Client: My target is a response regulator from Leptospiraceae. Its sequence is MKKVLIVDDNDRYANNLKSYFDQKKISSDRAYDAKQGLEYFSKNNDYDMIVSDVTMETQTSGLWMMRKIYKSGYKGLMVIASTGFDVWGVMPFSSYFLTWFCGLHWMIPKVPLKQGMVEWVPTILSKGKSNPF

The starting design is a 93-residue minibinder: MKEEYEELLEFAIREFRILRRQARELRRENDNESVREKFSELSRKFEKAVRRFDDADDDEDAEKILFKIFFLLQELRFFVSERIRERRRRRSQ

Backbone model:
């Protein structure tokens, strides 16, 4: 894995993600909202992973951005960063829906991420794996 | 309408029924009016979304309704999970 797009309007989460990828010698670009995320994607078609927040310009703009990217034929890893009450509780329906909607492979819980800890929660597309590497 | 949309809806309804049952069991221990009202509000919104799915005219409308159903289920799950965690804390004290 060589290049990641980070889409998040919150500096703390984005900087913690960047630091994590820097330690793995993985290059990253940062977009501040869904519009900028689509602009980066359209200009740089070499991202191995896209990590997006759900809520940016609107309550759900991250998910709709990812659906557009997914429907365009993107083959890389789709990841959301979520503050859901229990990311471990991405139950069969939610995992199934998000894989259908945007090809989601992984979720990153934002509570540990706020403290600099990146935890990888698989969807059904990454079942049996502990991390994307 | 695509068959996969109806499969997603049926799955969502099964998840909703599980959450509704769990909420009813938890309510017997703590019959708080504001909590009861919140669950009823979310359940009504979910059921309304299911009915609107049945009336959807095209795939775009069906997808938007399924998206709304997904978020209503996430909110219901959060609500039920929060009460389960509170119950566990009380039992361990």
């Amino acid at each position: 894995m060589k290049k990641v797009l980070i889409v998040d309007d919150n500096d703390r989460y984005a900087n913690n993600l960047k630091s994590y990828f820097d330690q793995k010698k993985i290059s990253s670009d940062r977009a501040y909202d869904a519009k900028q995320g689509l602009e980066y994607f359209s200009k740089n078609n070499d991202y191995d992973m896209i990590v997006s927040d759900v809520t940016m310009e609107t309550q759900t703009s991250g998910l709709w951005m990812m659906r557009k990217i997914y429907k365009s034929g993107y083959k890389g890893l789709m990841v959301i960063a979520s503050t859901g009450f229990d990311v471990w509780g991405v139950m069969p329906f939610s995992s199934y829906f998000l894989t259908w909607f945007c090809g989601l492979h992984w979720m990153i819980p934002k509570v540990p991420l706020k403290q600099g800890m990146v935890e990888w929660v698989p969807t059904i597309l990454s079942k049996g794996k502990s991390n994307p590497f | 309408m695509k068959e996969e949309y109806e499969e997603l809806l049926e799955f969502a309804i099964r998840e909703f029924r599980i959450l509704r049952r769990q909420a009813r069991e938890l309510r017997r221990e703590n019959d708080n009016e504001s909590v009861r009202e919140k669950f009823s509000e979310l359940s009504r919104k979910f059921e309304k979304a299911v009915r609107r799915f049945d009336d959807a005219d095209d795939d775009e409308d069906a997808e938007k309704i399924l998206f709304k159903i997904f978020f209503l289920l996430q909110e219901l799950r959060f609500f039920v999970s929060e009460r389960i965690r509170e119950r566990r804390r009380r039992r361990s004290q």

What is the site like?

Consultant: The target offers a largely hydrophobic helical surface, including Leu63, Trp64, Phe93, Tyr96, Phe97 and Trp100, bordered by loops around Glu57 and Trp88. The binder meets it with helices 1 and 3. Every structure and binding outcome here is a computational prediction, not a measurement. Each mutant carries one binder replacement and is compared with the reference, the best design so far.

Client: What does F67K do, in helix 3?

Consultant: Predicted affinity decreases sharply. The binder's Phe67 lies against the target's Thr60, Leu63, Trp64, Phe97 and Phe101, whereas the lysine mutant cannot be placed reliably. Burying a charge in that greasy pocket is probably costly.

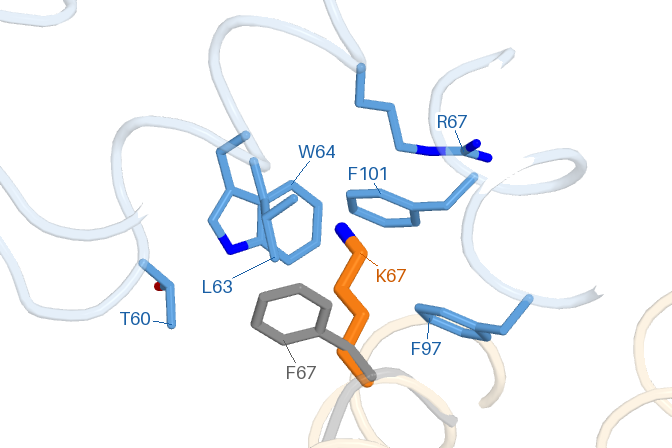
F67K, laid onto the reference pose, near target Leu63, Trp64 and Phe97, with the old side chain gray, the new orange and target residues blue. Here and below, any dashes link polar atoms that lie close in one sampled model; only those that persist from model to model count as bonds in the text.

Client: And Q74M, further along that helix?

Consultant: It is level by the score. Gln74 hydrogen-bonds to the target's Ser94; methionine touches target Trp88 instead, while binder Phe78 reaches target Val87. The new packing may offset the lost bond.

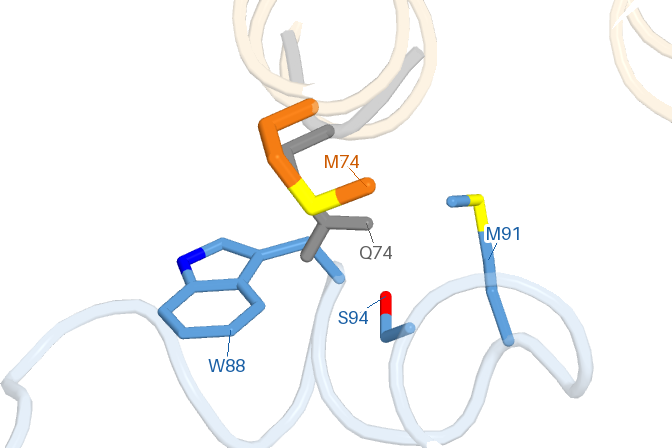
Q74M with target Trp88, Met91 and Ser94.

Client: What about E15R, in helix 1?

Consultant: The modelled interface deteriorates. Glu15 only grazes the target's Met91 and Phe93. Arginine reaches Phe93, but the binder shifts and, despite gains elsewhere, its Leu8, Phe11 and Ala12 lose contacts. A long, charged side chain seems awkward here.

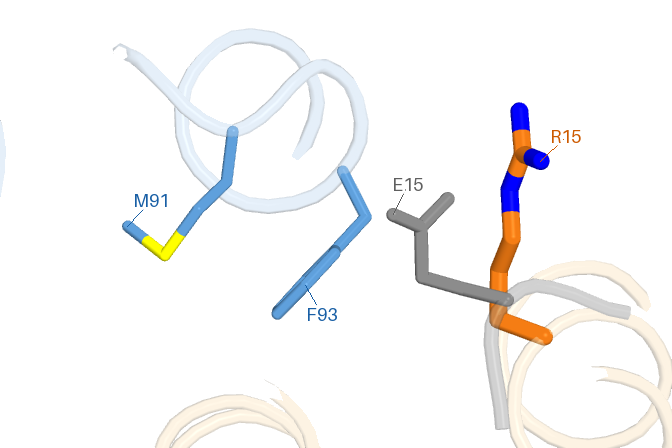
E15R with target Met91 and Phe93.

Client: How does F70T fare, in helix 3?

Consultant: It is far inferior by the score. Phe70 nestles among the target's Phe93, Ser94, Phe97 and Leu98, and with threonine no dependable binding mode emerges. A small polar group presumably leaves that hollow unfilled.

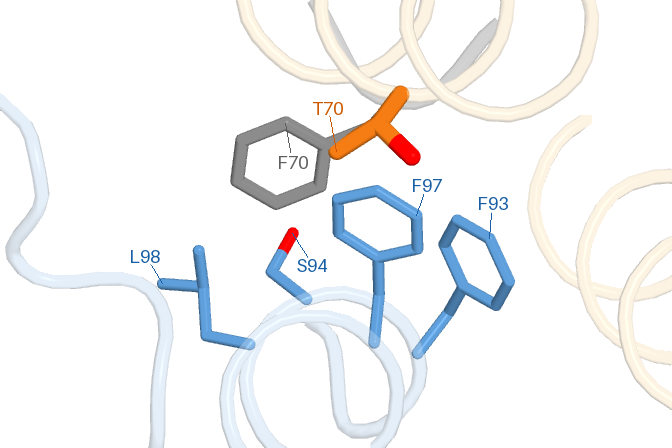
F70T with target Phe93, Ser94, Phe97 and Leu98.

Client: What happens with F11W, in helix 1?

Consultant: Predicted affinity decreases. Both rings touch the target's Pro92, Phe93 and Tyr96, so the contacts don't explain it. The larger indole may simply fit less well.

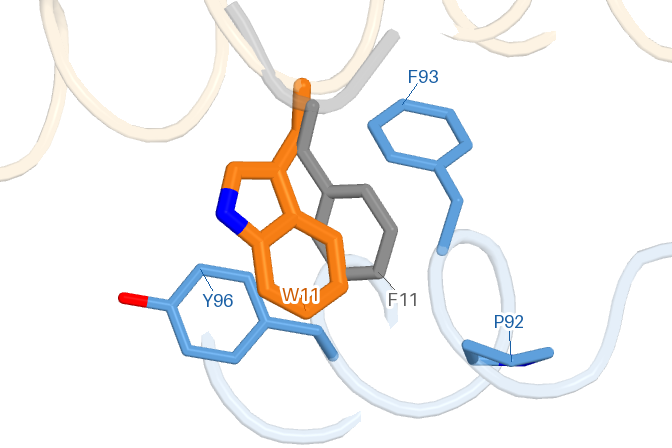
F11W with target Pro92, Phe93 and Tyr96.

Client: And next door, A12V?

Consultant: The modelled interface deteriorates severely. Ala12 sits against the target's Phe93, and the valine mutant has no trustworthy placement. There is probably room for little more than a methyl group.

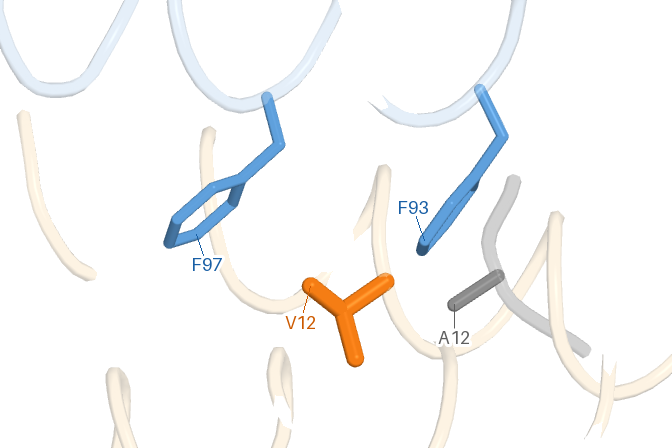
A12V with target Phe93 and Phe97.

Client: What does E15M give?

Consultant: Predicted affinity is essentially unchanged. Methionine rests on the target's Met91 and Phe93, which glutamate only brushes, and binder Lys64 reaches target Trp64. Extra contact does not automatically pay.

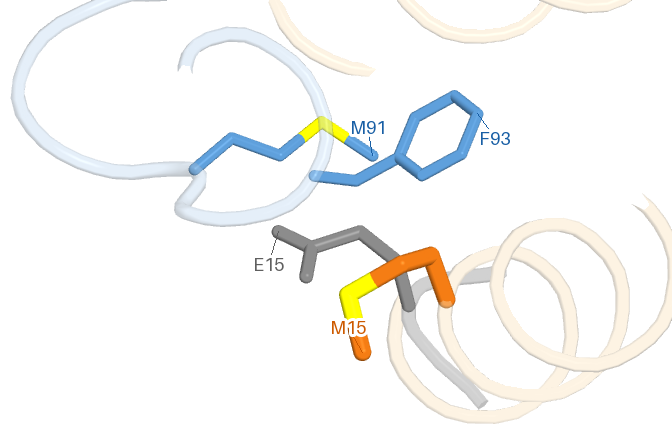
E15M with target Met91 and Phe93.

Client: How about F67N?

Consultant: This mutant is far inferior by the score. As with lysine, the ring's contacts around the target's Trp64 and Phe97 give way to an uncertain pose. Asparagine is neutral, so the likely common problem is losing a large hydrophobic group.

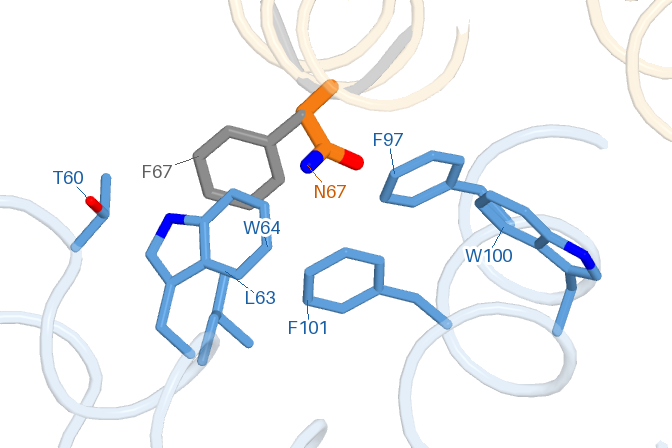
F67N, laid onto the reference pose, near target Leu63, Trp64, Phe97 and Phe101.

Client: And E15T?

Consultant: The modelled interface improves, and this mutant becomes the reference. Threonine settles against the target's Phe93, which glutamate hardly reaches, and binder Phe71 gains target Met56. Arginine and methionine also reach Phe93 without benefit, so being compact and uncharged may be what counts.

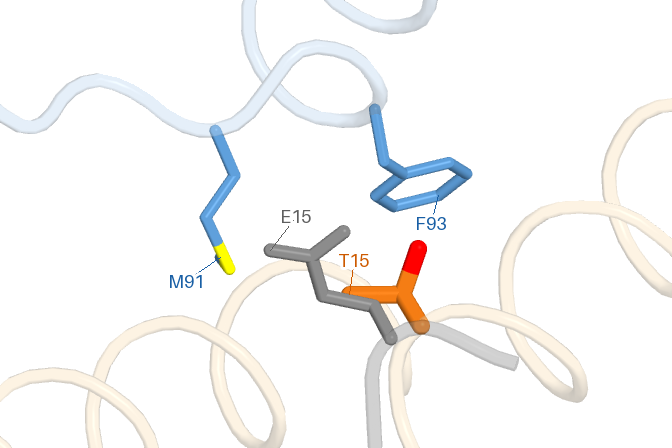
E15T with target Met91 and Phe93.

Client: What about E7R, early in helix 1?

Consultant: Predicted affinity increases, so Arg7 joins Thr15 in the reference. Either side chain merely skims the target's Tyr96, which suggests an indirect effect. Binder Ile18 now meets target Gly89, while binder Gln22 and Ser81 hydrogen-bond to the target's Trp88 backbone and Asp86, respectively. Binder Phe70 and Phe71 give up some packing.

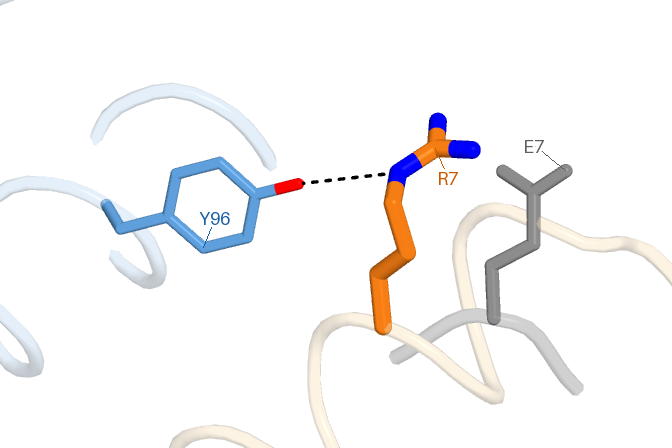
E7R with target Tyr96.

Client: How does A12E do on that background?

Consultant: The modelled interface deteriorates greatly. Glutamate still touches the target's Phe93, but binder Gln22 loses its backbone hydrogen bond and binder Arg77 leaves target Gly84. Together with valine, this suggests a tight space, where a buried charge would add to the cost.

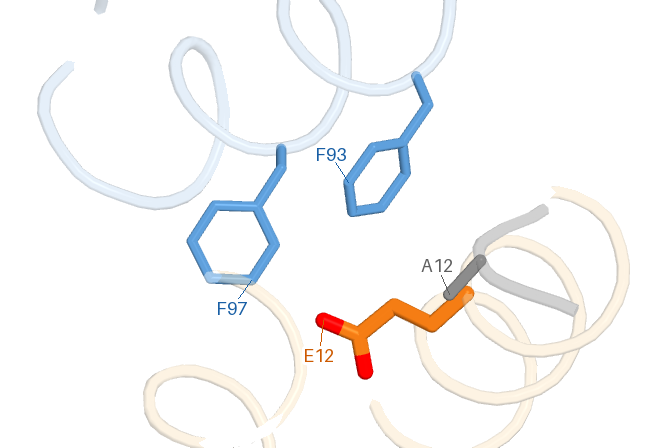
A12E with target Phe93 and Phe97.

Client: And F11L?

Consultant: Predicted affinity decreases steeply. Leucine keeps the target's Tyr96 but loses Pro92 and Phe93. Binder Arg7 moves onto Tyr96, and the Gln22 hydrogen bond disappears. With tryptophan also inferior, phenylalanine's size and flat shape appear best matched.

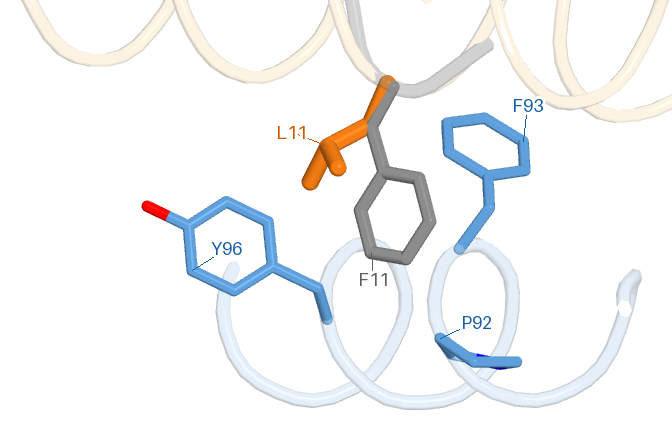
F11L with target Pro92, Phe93 and Tyr96.

Client: What does F78L do, in helix 3?

Consultant: The modelled interface holds steady, and the reference stays. Both side chains lean on the target's Glu57, a loop contact that apparently needs no aromatic ring.

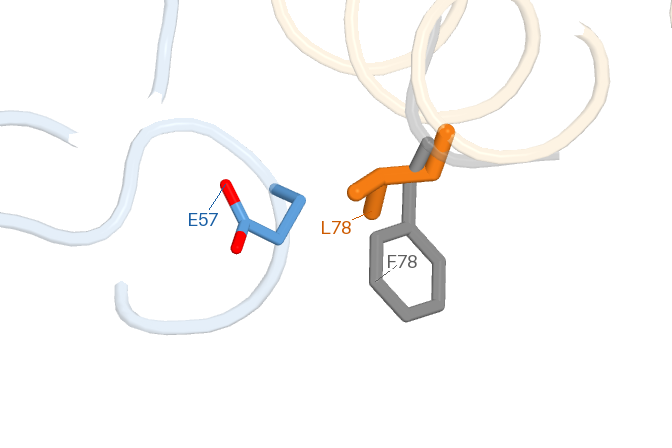
F78L with target Glu57.

Client: And E75R, a turn earlier?

Consultant: It is superior by the score and is carried forward. Glu75 scarcely contacts the target's Glu57, while arginine lies against it. Swapping a like charge for an opposite one plausibly helps, although no salt bridge is modelled between them.

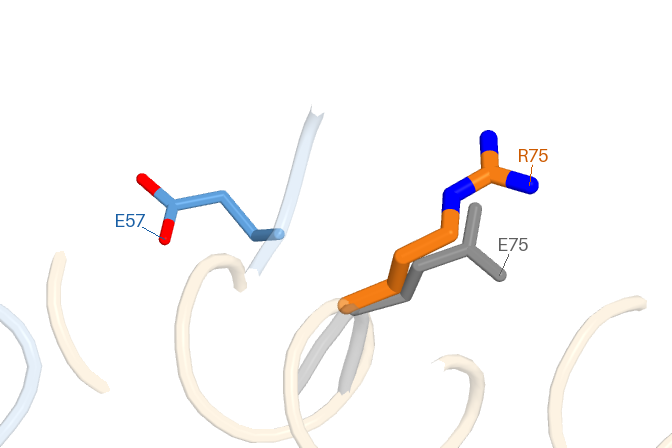
E75R with target Glu57.

Client: What about Q22I, in helix 1?

Consultant: Predicted affinity stays about the same, so Gln22 remains. Isoleucine cannot make glutamine's hydrogen bond to the target's Trp88 backbone and only brushes Val87. Binder Ile18 and Val80 also lose contacts with that loop. The bond thus looks dispensable, and its loss probably doesn't account for the A12E and F11L results.

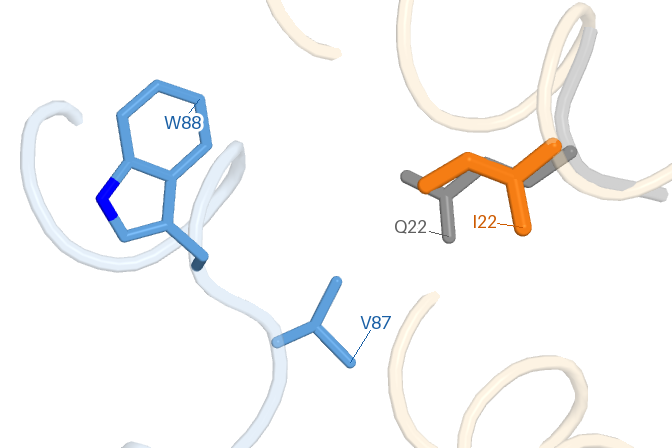
Q22I with target Val87 and Trp88.

Client: How does R77Y fare, in helix 3?

Consultant: The mutant is inferior by the score. Arg77 forms salt bridges with the target's Glu57 and Asp86 and touches Gly84, Val87 and Val90. Tyrosine trades all that for Met91, while binder Thr15 and Ile18 lose loop contacts. A neutral ring presumably cannot replace a charge bridging two acids.

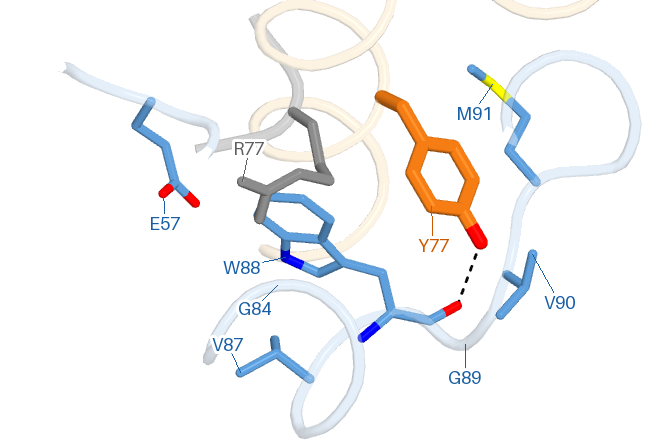
R77Y with target Glu57, Gly84, Val87, Val90 and Met91.

Client: And F71V, in the same helix?

Consultant: It ties by the score and is not kept. Phe71 covers the target's Met56, Glu57, Thr58 and Thr60, whereas valine makes only glancing contact. This packing against a mostly polar edge seems to contribute little.

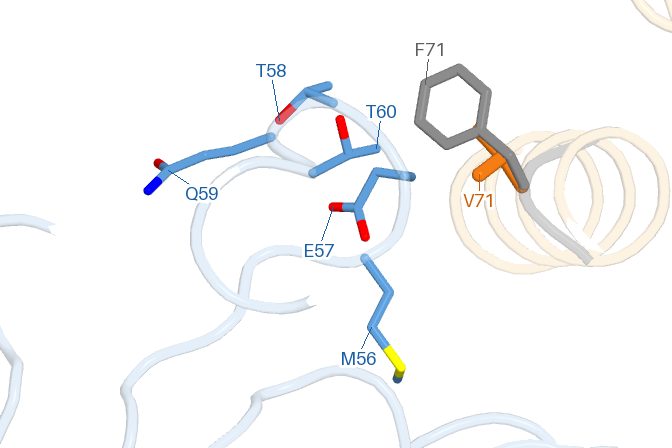
F71V with target Met56, Glu57, Thr58 and Thr60.

Client: What happens with F70L?

Consultant: The modelled interface deteriorates heavily. Leucine retains the target's Phe93, Ser94, Phe97 and Leu98 but exchanges Met56 for Phe85. The binder shifts, and its Thr15 and Ile18 lose contacts with target Trp88, Gly89 and Val90. Since threonine also fares poorly, the pocket probably needs the full ring; hydrophobicity alone seems insufficient.

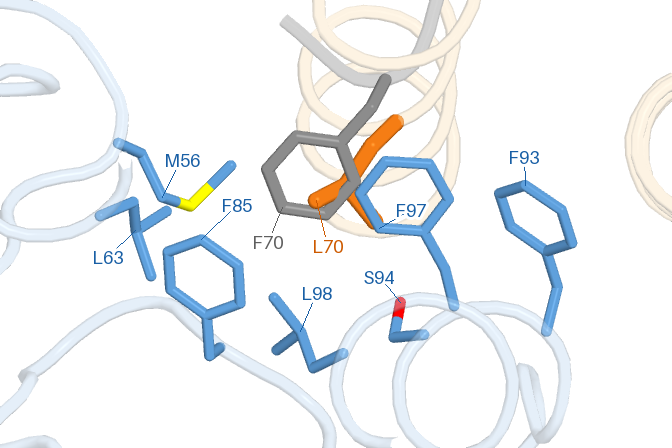
F70L with target Met56, Phe85, Phe93, Phe97 and Leu98.

Client: Which design is best overall?

Consultant: The one carrying E7R/E15T/E75R. It is far superior to the start by the score, and its interface is predicted with confidence. Its sequence is MKEEYERLLEFAIRTFRILRRQARELRRENDNESVREKFSELSRKFEKAVRRFDDADDDEDAEKILFKIFFLLQRLRFFVSERIRERRRRRSQ

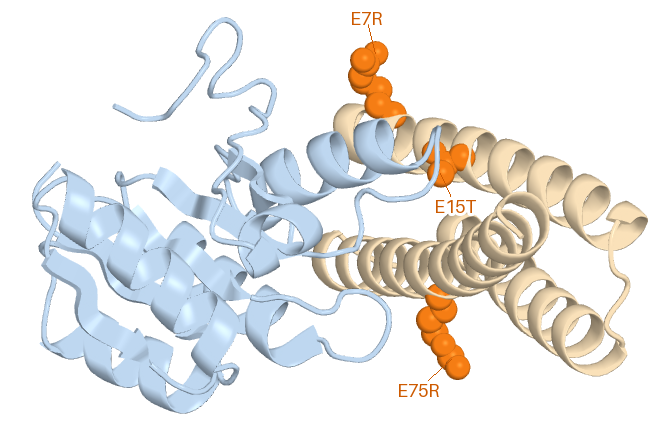
The whole final complex, with the target pale blue, the binder pale orange and side chains that differ from the start as orange spheres.

Client: So what does this target want from a binder?

Consultant: The predictions favor a closely fitted aromatic core: binder Phe67 by the target's Trp64 and Phe97, Phe70 between Phe93 and Phe97, and Phe11 over Pro92, Phe93 and Tyr96. Facing the target's Phe93, they favor tiny alanine at binder position 12 and compact threonine at 15. Near the acidic loops they favor positive charge, with binder Arg75 beside target Glu57 and Arg77 bridging Glu57 and Asp86. Arginine is also preferred at position 7, for less clear reasons.

Binder positions 22, 71, 74 and 78 each tolerate the one replacement tried. The models argue against polar residues at 67 and 70, resizing the rings at 11 and 70, enlarging residue 12, arginine at 15, and giving up the charge at 77.